# Side-chain replacements in a minibinder for Morchella acyl-CoA binding protein

Target, acyl-CoA binding protein from Morchella: MTSAEFDAAVTAVNSFKKMPSQDDALLFYAYFKTAKFGKPTDGRPGLFDMKGRYKYDAWAKAADELSPEEAQKKYIELYESKKADYEN

Starting minibinder: SKVKRIIRQLIAKKREILEKIKDLLDELERLGSPLAEALREERDDIYRKVQEAKRKFEAGENPEAVLTELEELMFPIMENYNDVMEALKNQ

The two are predicted to dock like this:
Amino acid sequence: MTSAEFDAAVTAVNSFKKMPSQDDALLFYAYFKTAKFGKPTDGRPGLFDMKGRYKYDAWAKAADELSPEEAQKKYIELYESKKADYEN
Amino acid sequence: SKVKRIIRQLIAKKREILEKIKDLLDELERLGSPLAEALREERDDIYRKVQEAKRKFEAGENPEAVLTELEELMFPIMENYNDVMEALKNQ
Repeated sequence: MTSAEFDAAVTAVNSFKKMPSQDDALLFYAYFKTAKFGKPTDGRPGLFDMKGRYKYDAWAKAADELSPEEAQKKYIELYESKKADYEN
Repeated sequence: SKVKRIIRQLIAKKREILEKIKDLLDELERLGSPLAEALREERDDIYRKVQEAKRKFEAGENPEAVLTELEELMFPIMENYNDVMEALKNQ
């Protein structure tokens, strides 16, 4: 179960007027997936799906380091630190 | 409800971005990039996922699940956009 503060941050990130950098978007993705789903349950994508592998590896790394609750906090922290860059 | 309003906003936002990407892909194709076909297929896959989320929403399916599906698309959309922009830069 996710906090109201996390849910609001996710909505705000999905509403950014500027496109996040690839690095920032990957971190938002990894923290979001860890916060919502914990550790990956499917296997790592095959060699023909390099974009899928890239996302999976970021998610797996975050989930190895963070509980779902810690990932919610990391997501909020990243949002607060980056919102001025992207919200307008 | 608040969740339903957010869903409507995200559908509209993601469709707007995907239309911008479509216009960029039209330019990339006009320039003859070998990447245009693959990048358009990726864009179209994402668009189909947005349309499926919209269909689920209109059918009254679980709004929280629909919202999560839309939120998961933020990274794929960013990735597709950046790849198209990089391909245009390299033409």

All structures and binding effects described here were computed, and none has been checked by experiment.

1. Replacing E with K at position 71, in the binder's third helix, made the variant far less likely to bind, by the model. E71 had rested against target V10 and F32, whereas the variant had no reliable pose. Charge reversal may have been responsible, though the original contacts did not show why. The starting design remained the incumbent, the best so far.

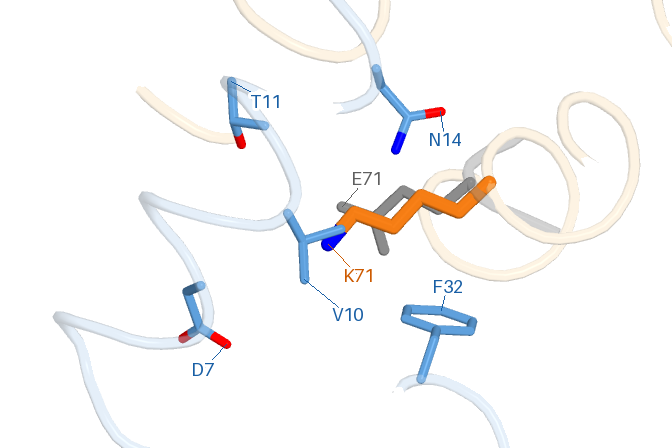
E to K at position 71, overlaid on the earlier pose near target V10 and F32, with the old side chain gray, the new one orange and target residues blue. In every panel, a dashed line is a polar contact in that particular model; a bond that most other predictions lack is treated as absent in the text.

2. E to D at position 79, on the same helix, was predicted to be tolerated. The shorter acid kept its packing against target K51, formed a salt bridge with it and hydrogen-bonded to target Q22. These additions brought no clear advantage, and the incumbent stayed.

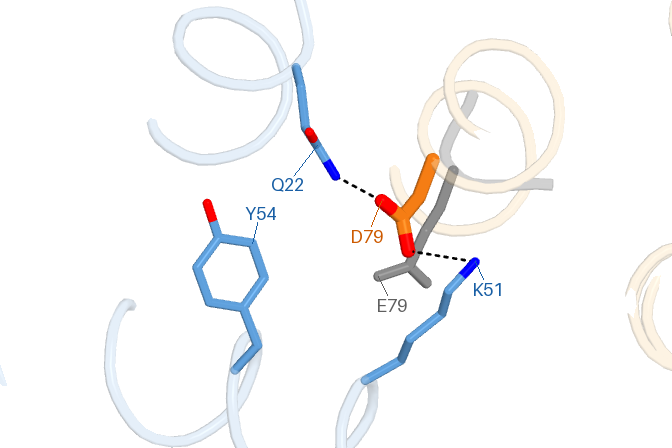
E to D at position 79, with target Q22, K51 and Y54.

3. The calculation favored M to Q at position 78, also in helix 3. Glutamine preserved methionine's packing against target M19, Q22 and A25 and added a hydrogen bond to the backbone of target P20, while binder N82 gained one to target Q22. A polar tip apparently suited this exposed stretch of backbone. The variant became the incumbent.

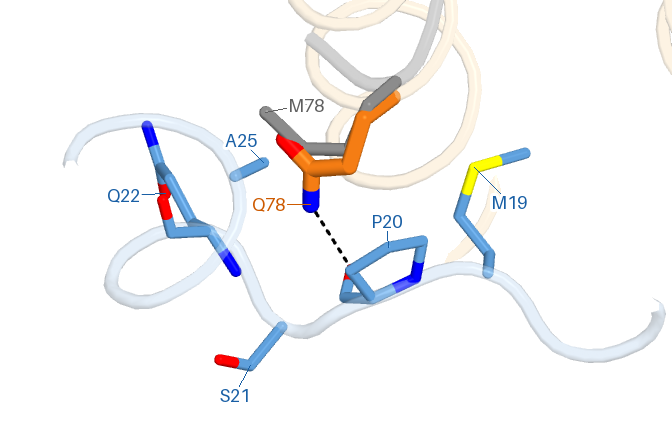
M to Q at position 78, with target M19, P20, Q22 and A25.

4. L to I at position 10, in helix 1, with D to V at position 83, in helix 3, was predicted to be severely damaging. L10 had lain against target N14, and D83 had paired with target K51. The variant could not be placed with confidence. Both new residues branch close to the backbone, which helices accommodate poorly, but their effects were inseparable. Neither was kept.

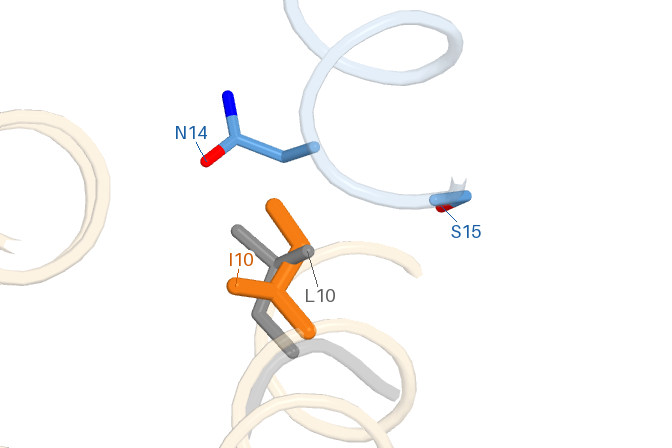
L to I at position 10, with target N14 and S15.

5. E to D at position 72 and M to Y at position 74 were together strongly disfavored by the calculation, and were discarded. In the incumbent, these helix 3 residues had provided a salt bridge to target K33 and packing against target N14, A25 and F28, respectively. No dependable pose emerged, perhaps because aspartate was too short or tyrosine too bulky.

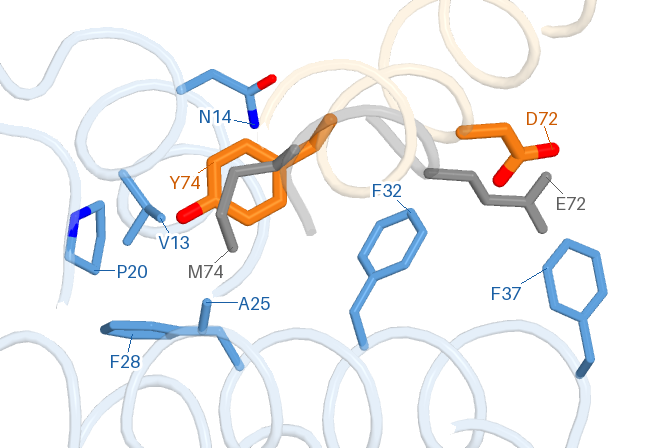
E to D at position 72 and M to Y at position 74, with target residues including N14, A25, F28 and F32.

6. E to M at position 72, with I to M at position 77, was predicted to diminish binding. M72 settled against target F32 and F37 but could not form the salt bridge to target K33. I77 had only grazed target M19, and M77 made no lasting contact. Hydrophobic packing seemed a poor substitute for the charge pair, although neither replacement was isolated. The incumbent stood.

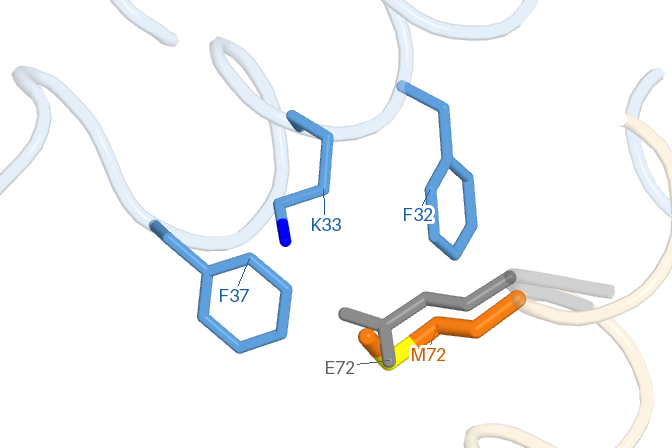
E to M at position 72, with target F32, K33 and F37.

7. A variant with E to D at position 72 and Q to L at position 78 was much less likely to bind, by the model, and was dropped. Its pose was too uncertain for contacts to be assigned. Leucine's side chain could not have supplied the hydrogen bond to target P20, but D72, shared with variant 5, was also suspect.

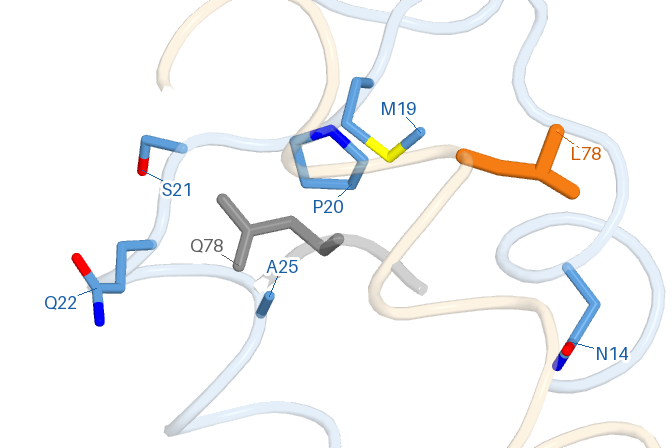
Q to L at position 78, overlaid on the earlier pose near target M19, P20, Q22 and A25.

8. E to R at position 71, combined with Q to N at position 78, was predicted to diminish binding sharply. R71 kept the packing on target V10 and F32 and added a salt bridge to target D7 and hydrogen bonds to target D7 and T11. N78 still bonded to the target P20 backbone, but both it and binder N82 lost target Q22. The new polar contacts evidently did not compensate, and the incumbent stayed.

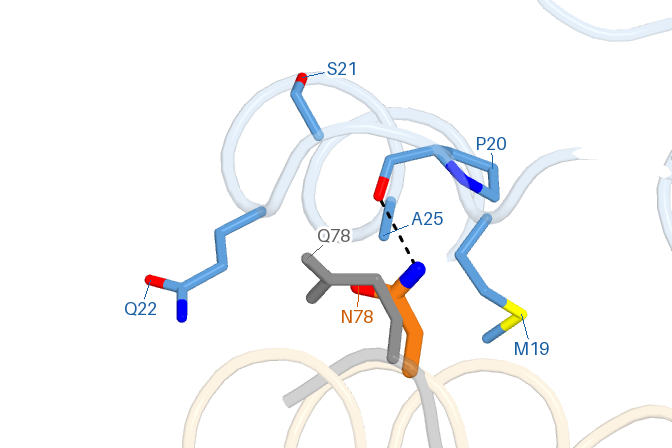
Q to N at position 78, with target M19, P20, Q22 and A25.

9. E to D at position 42, in helix 2, left predicted binding essentially unchanged. Either acid formed the salt bridge with target K51, suggesting that length mattered little there. E42 was retained.

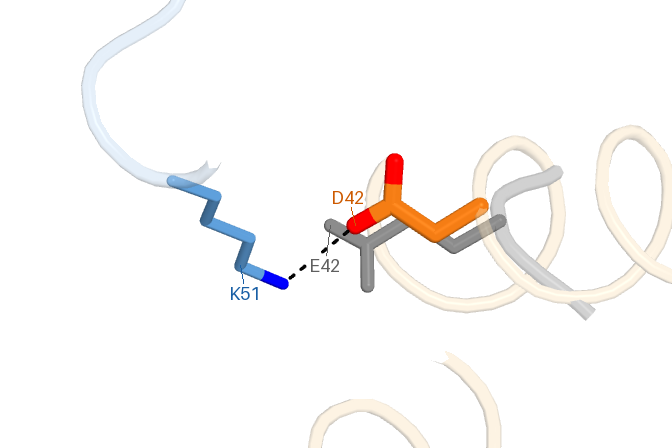
E to D at position 42, with target K51.

10. Q to T at position 78, with E to D at position 79, was predicted to be advantageous, and both entered the incumbent. T78 gave up the backbone hydrogen bond and its contact with target Q22, packing instead against target M19, P20 and A25. D79 engaged target Q22 and K51 as in variant 2. Since D79 alone had been neutral in that earlier background, threonine's compact fit was the likelier source of the gain.

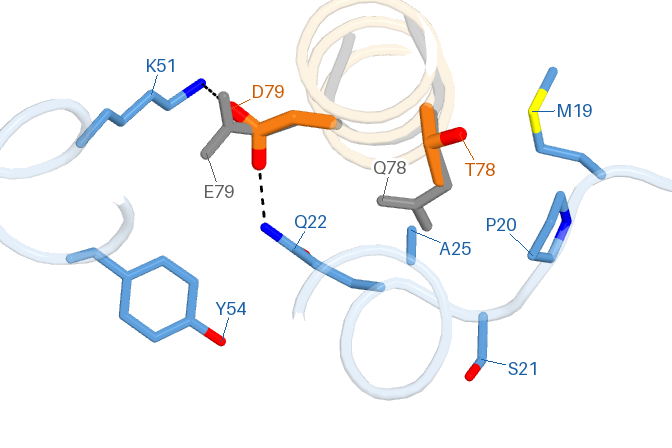
Q to T at position 78 and E to D at position 79, with target M19, P20, Q22, A25 and K51.

11. The calculation strongly disfavored E to Q at position 71 with T to Q at position 78. Q71 packed on target V10 and F32 just as glutamate had, and Q78 recovered its bond to the target P20 backbone. The contacts did not explain so large a decline, though the lost charge at position 71 may have contributed. The incumbent was unchanged.

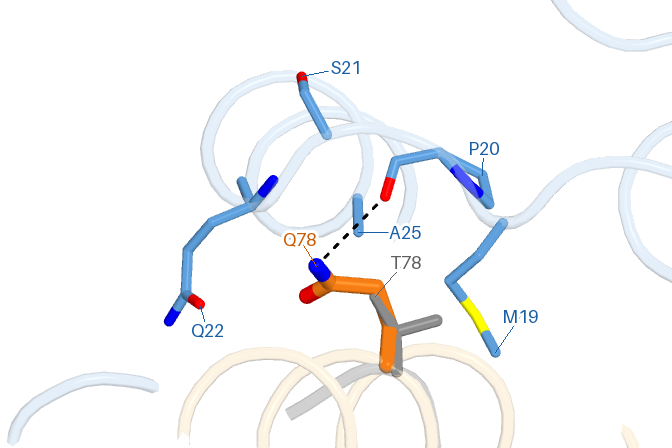
T to Q at position 78, with target M19, P20, Q22 and A25.

12. E to F at position 71 and T to H at position 78 were jointly predicted to be very damaging. F71 still met target V10 and F32, but H78 reached only target M19 and P20. Both it and binder M74 lost target A25, and binder T68 lost target F32 and F37. The rings may have held helix 3 away from the surface. Neither was adopted.

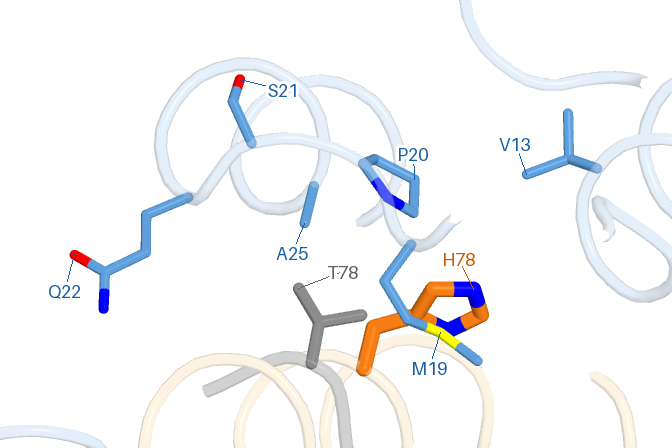
T to H at position 78, with target M19, P20 and A25.

13. M to H at position 74, with P to D at position 76, was predicted to boost binding. H74 left target A25 and F28, packed against target V13, N14 and P20, and hydrogen-bonded to the V13 backbone. P76 had scarcely reached target K55, whereas D76 formed a salt bridge with it. Removing proline may also have steadied helix 3. The pair, whose contributions were not separated, passed into the incumbent.

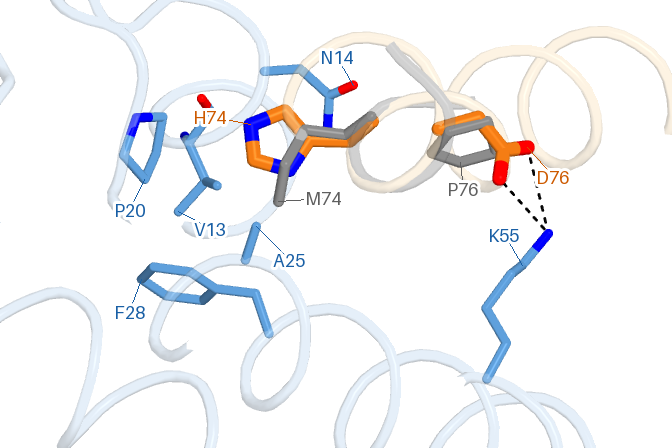
M to H at position 74 and P to D at position 76, with target V13, N14, P20 and K55.

14. With I to F at position 6 and L to K at position 10, both in helix 1, the modeled likelihood of binding fell steeply. F6 packed more fully on target T11, but K10 largely lost leucine's contact with target N14. Binder T68 also released target K36, and binder H74 lost its backbone bond, suggesting a shift across the interface. The incumbent was kept.

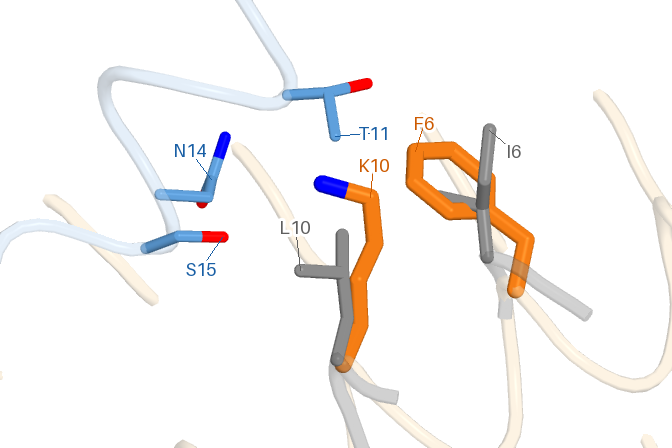
I to F at position 6 and L to K at position 10, with target T11, N14 and S15.

15. D to S at position 79 and D to T at position 83 together made binding more likely, by the model. Both salt bridges to target K51 disappeared. S79 kept a hydrogen bond to target Q22, which T83 only brushed. Binder F75 gained packing on target K51, and binder K13 bonded to the target F16 backbone. With binder E42 also serving K51, the extra acids may have been redundant. This variant became the incumbent.

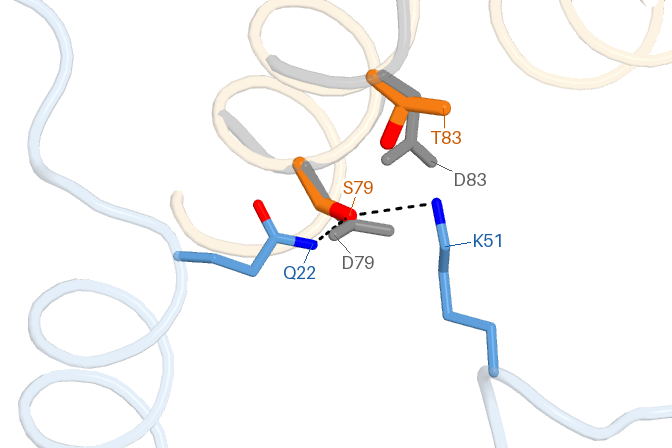
D to S at position 79 and D to T at position 83, with target Q22 and K51.

16. K to F at position 13, in helix 1, with S to Q at position 79, was heavily disfavored by the calculation and set aside. K13 had packed on target S15 and bonded to the target F16 backbone, while S79 had bonded to target Q22. The variant had no credible pose. Phenylalanine's inability to donate lysine's hydrogen bond was one possible cause.

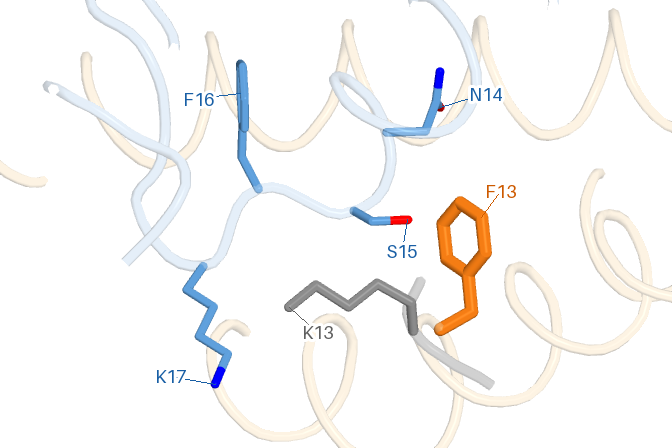
K to F at position 13, overlaid on the earlier pose near target S15 and F16.

17. I to V at position 17, in helix 1, and H to N at position 74 were predicted to be damaging in combination. V17 withdrew almost entirely from target M19. N74 hydrogen-bonded to target N14 but lacked histidine's packing on target V13, N14 and P20. The smaller side chains probably covered the surface less well, and the incumbent remained.

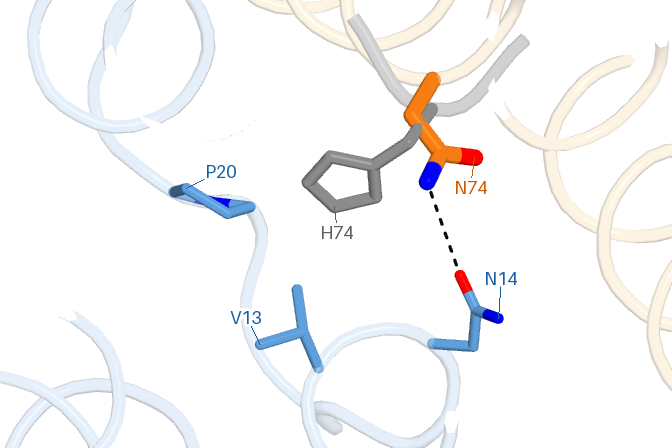
H to N at position 74, with target V13, N14 and P20.

18. I to L at position 17, with L to Y at position 70 in helix 3, lowered predicted binding. L17 still packed on target M19, and Y70, like leucine, only skimmed target N14. Packing on target S15, K36 and F37 thinned elsewhere, but the local contacts offered no explanation. Neither replacement was retained.

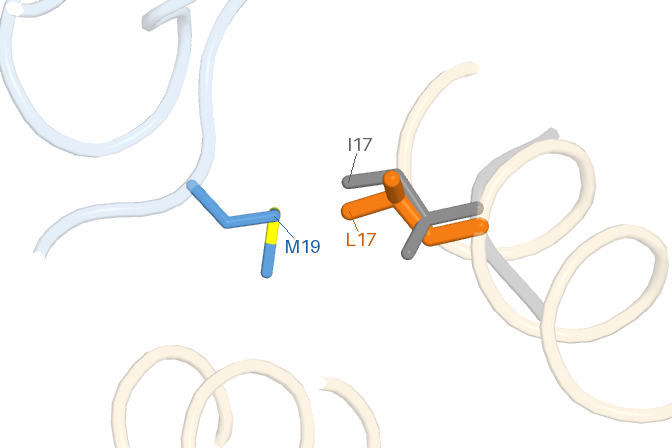
I to L at position 17, with target M19.

19. T to Y at position 78 was predicted to diminish binding greatly. Tyrosine kept target M19 and P20 but lost target A25, and binder H74 lost target P20. This single replacement suggested that the site could not accommodate a large ring, consistent with variant 12. The incumbent held.

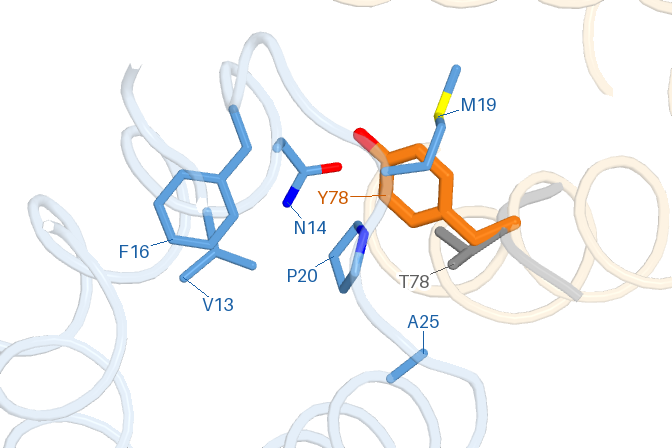
T to Y at position 78, with target V13, M19, P20 and A25.

The best design was variant 15, carrying H74, D76, T78, S79 and T83. It had a confidently modeled interface and was far more likely to bind than the starting design, by the model.

Final minibinder: SKVKRIIRQLIAKKREILEKIKDLLDELERLGSPLAEALREERDDIYRKVQEAKRKFEAGENPEAVLTELEELHFDITSNYNTVMEALKNQ

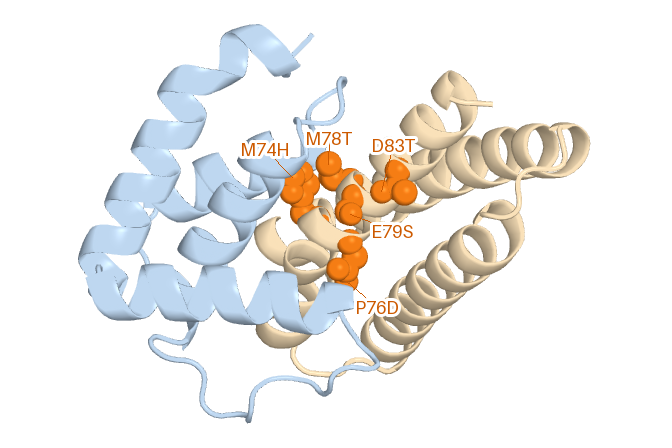
The final complex, with the target pale blue, the binder pale orange and side chains that differ from the start as orange spheres.

The predictions favored an interface carried by binder helix 3. Its F75, never replaced, lay among target A25, L26, Y29, K51, Y54 and K55. Compact threonine suited position 78, against target M19, P20 and A25. Histidine at 74, beside target V13 and N14, was favored together with aspartate at 76, facing target K55. Glutamate was preferred at 71, by target V10 and F32, and at 72, opposite target K33. Near target Q22 and K51, small neutral polar residues at 79 and 83 were favored as a pair, with an acid at 42 still pairing with K51. Binder T68 and N82 added hydrogen bonds, and helix 1 gave support through L10, K13, K14 and I17.

The predictions argued most directly against lysine at 71 and tyrosine at 78. Every other variant that removed the acid at 71 or altered E72, L10, K13 or I17 was also disfavored, although each carried a second replacement. Additional salt bridges and hydrogen bonds did not by themselves ensure better predicted binding.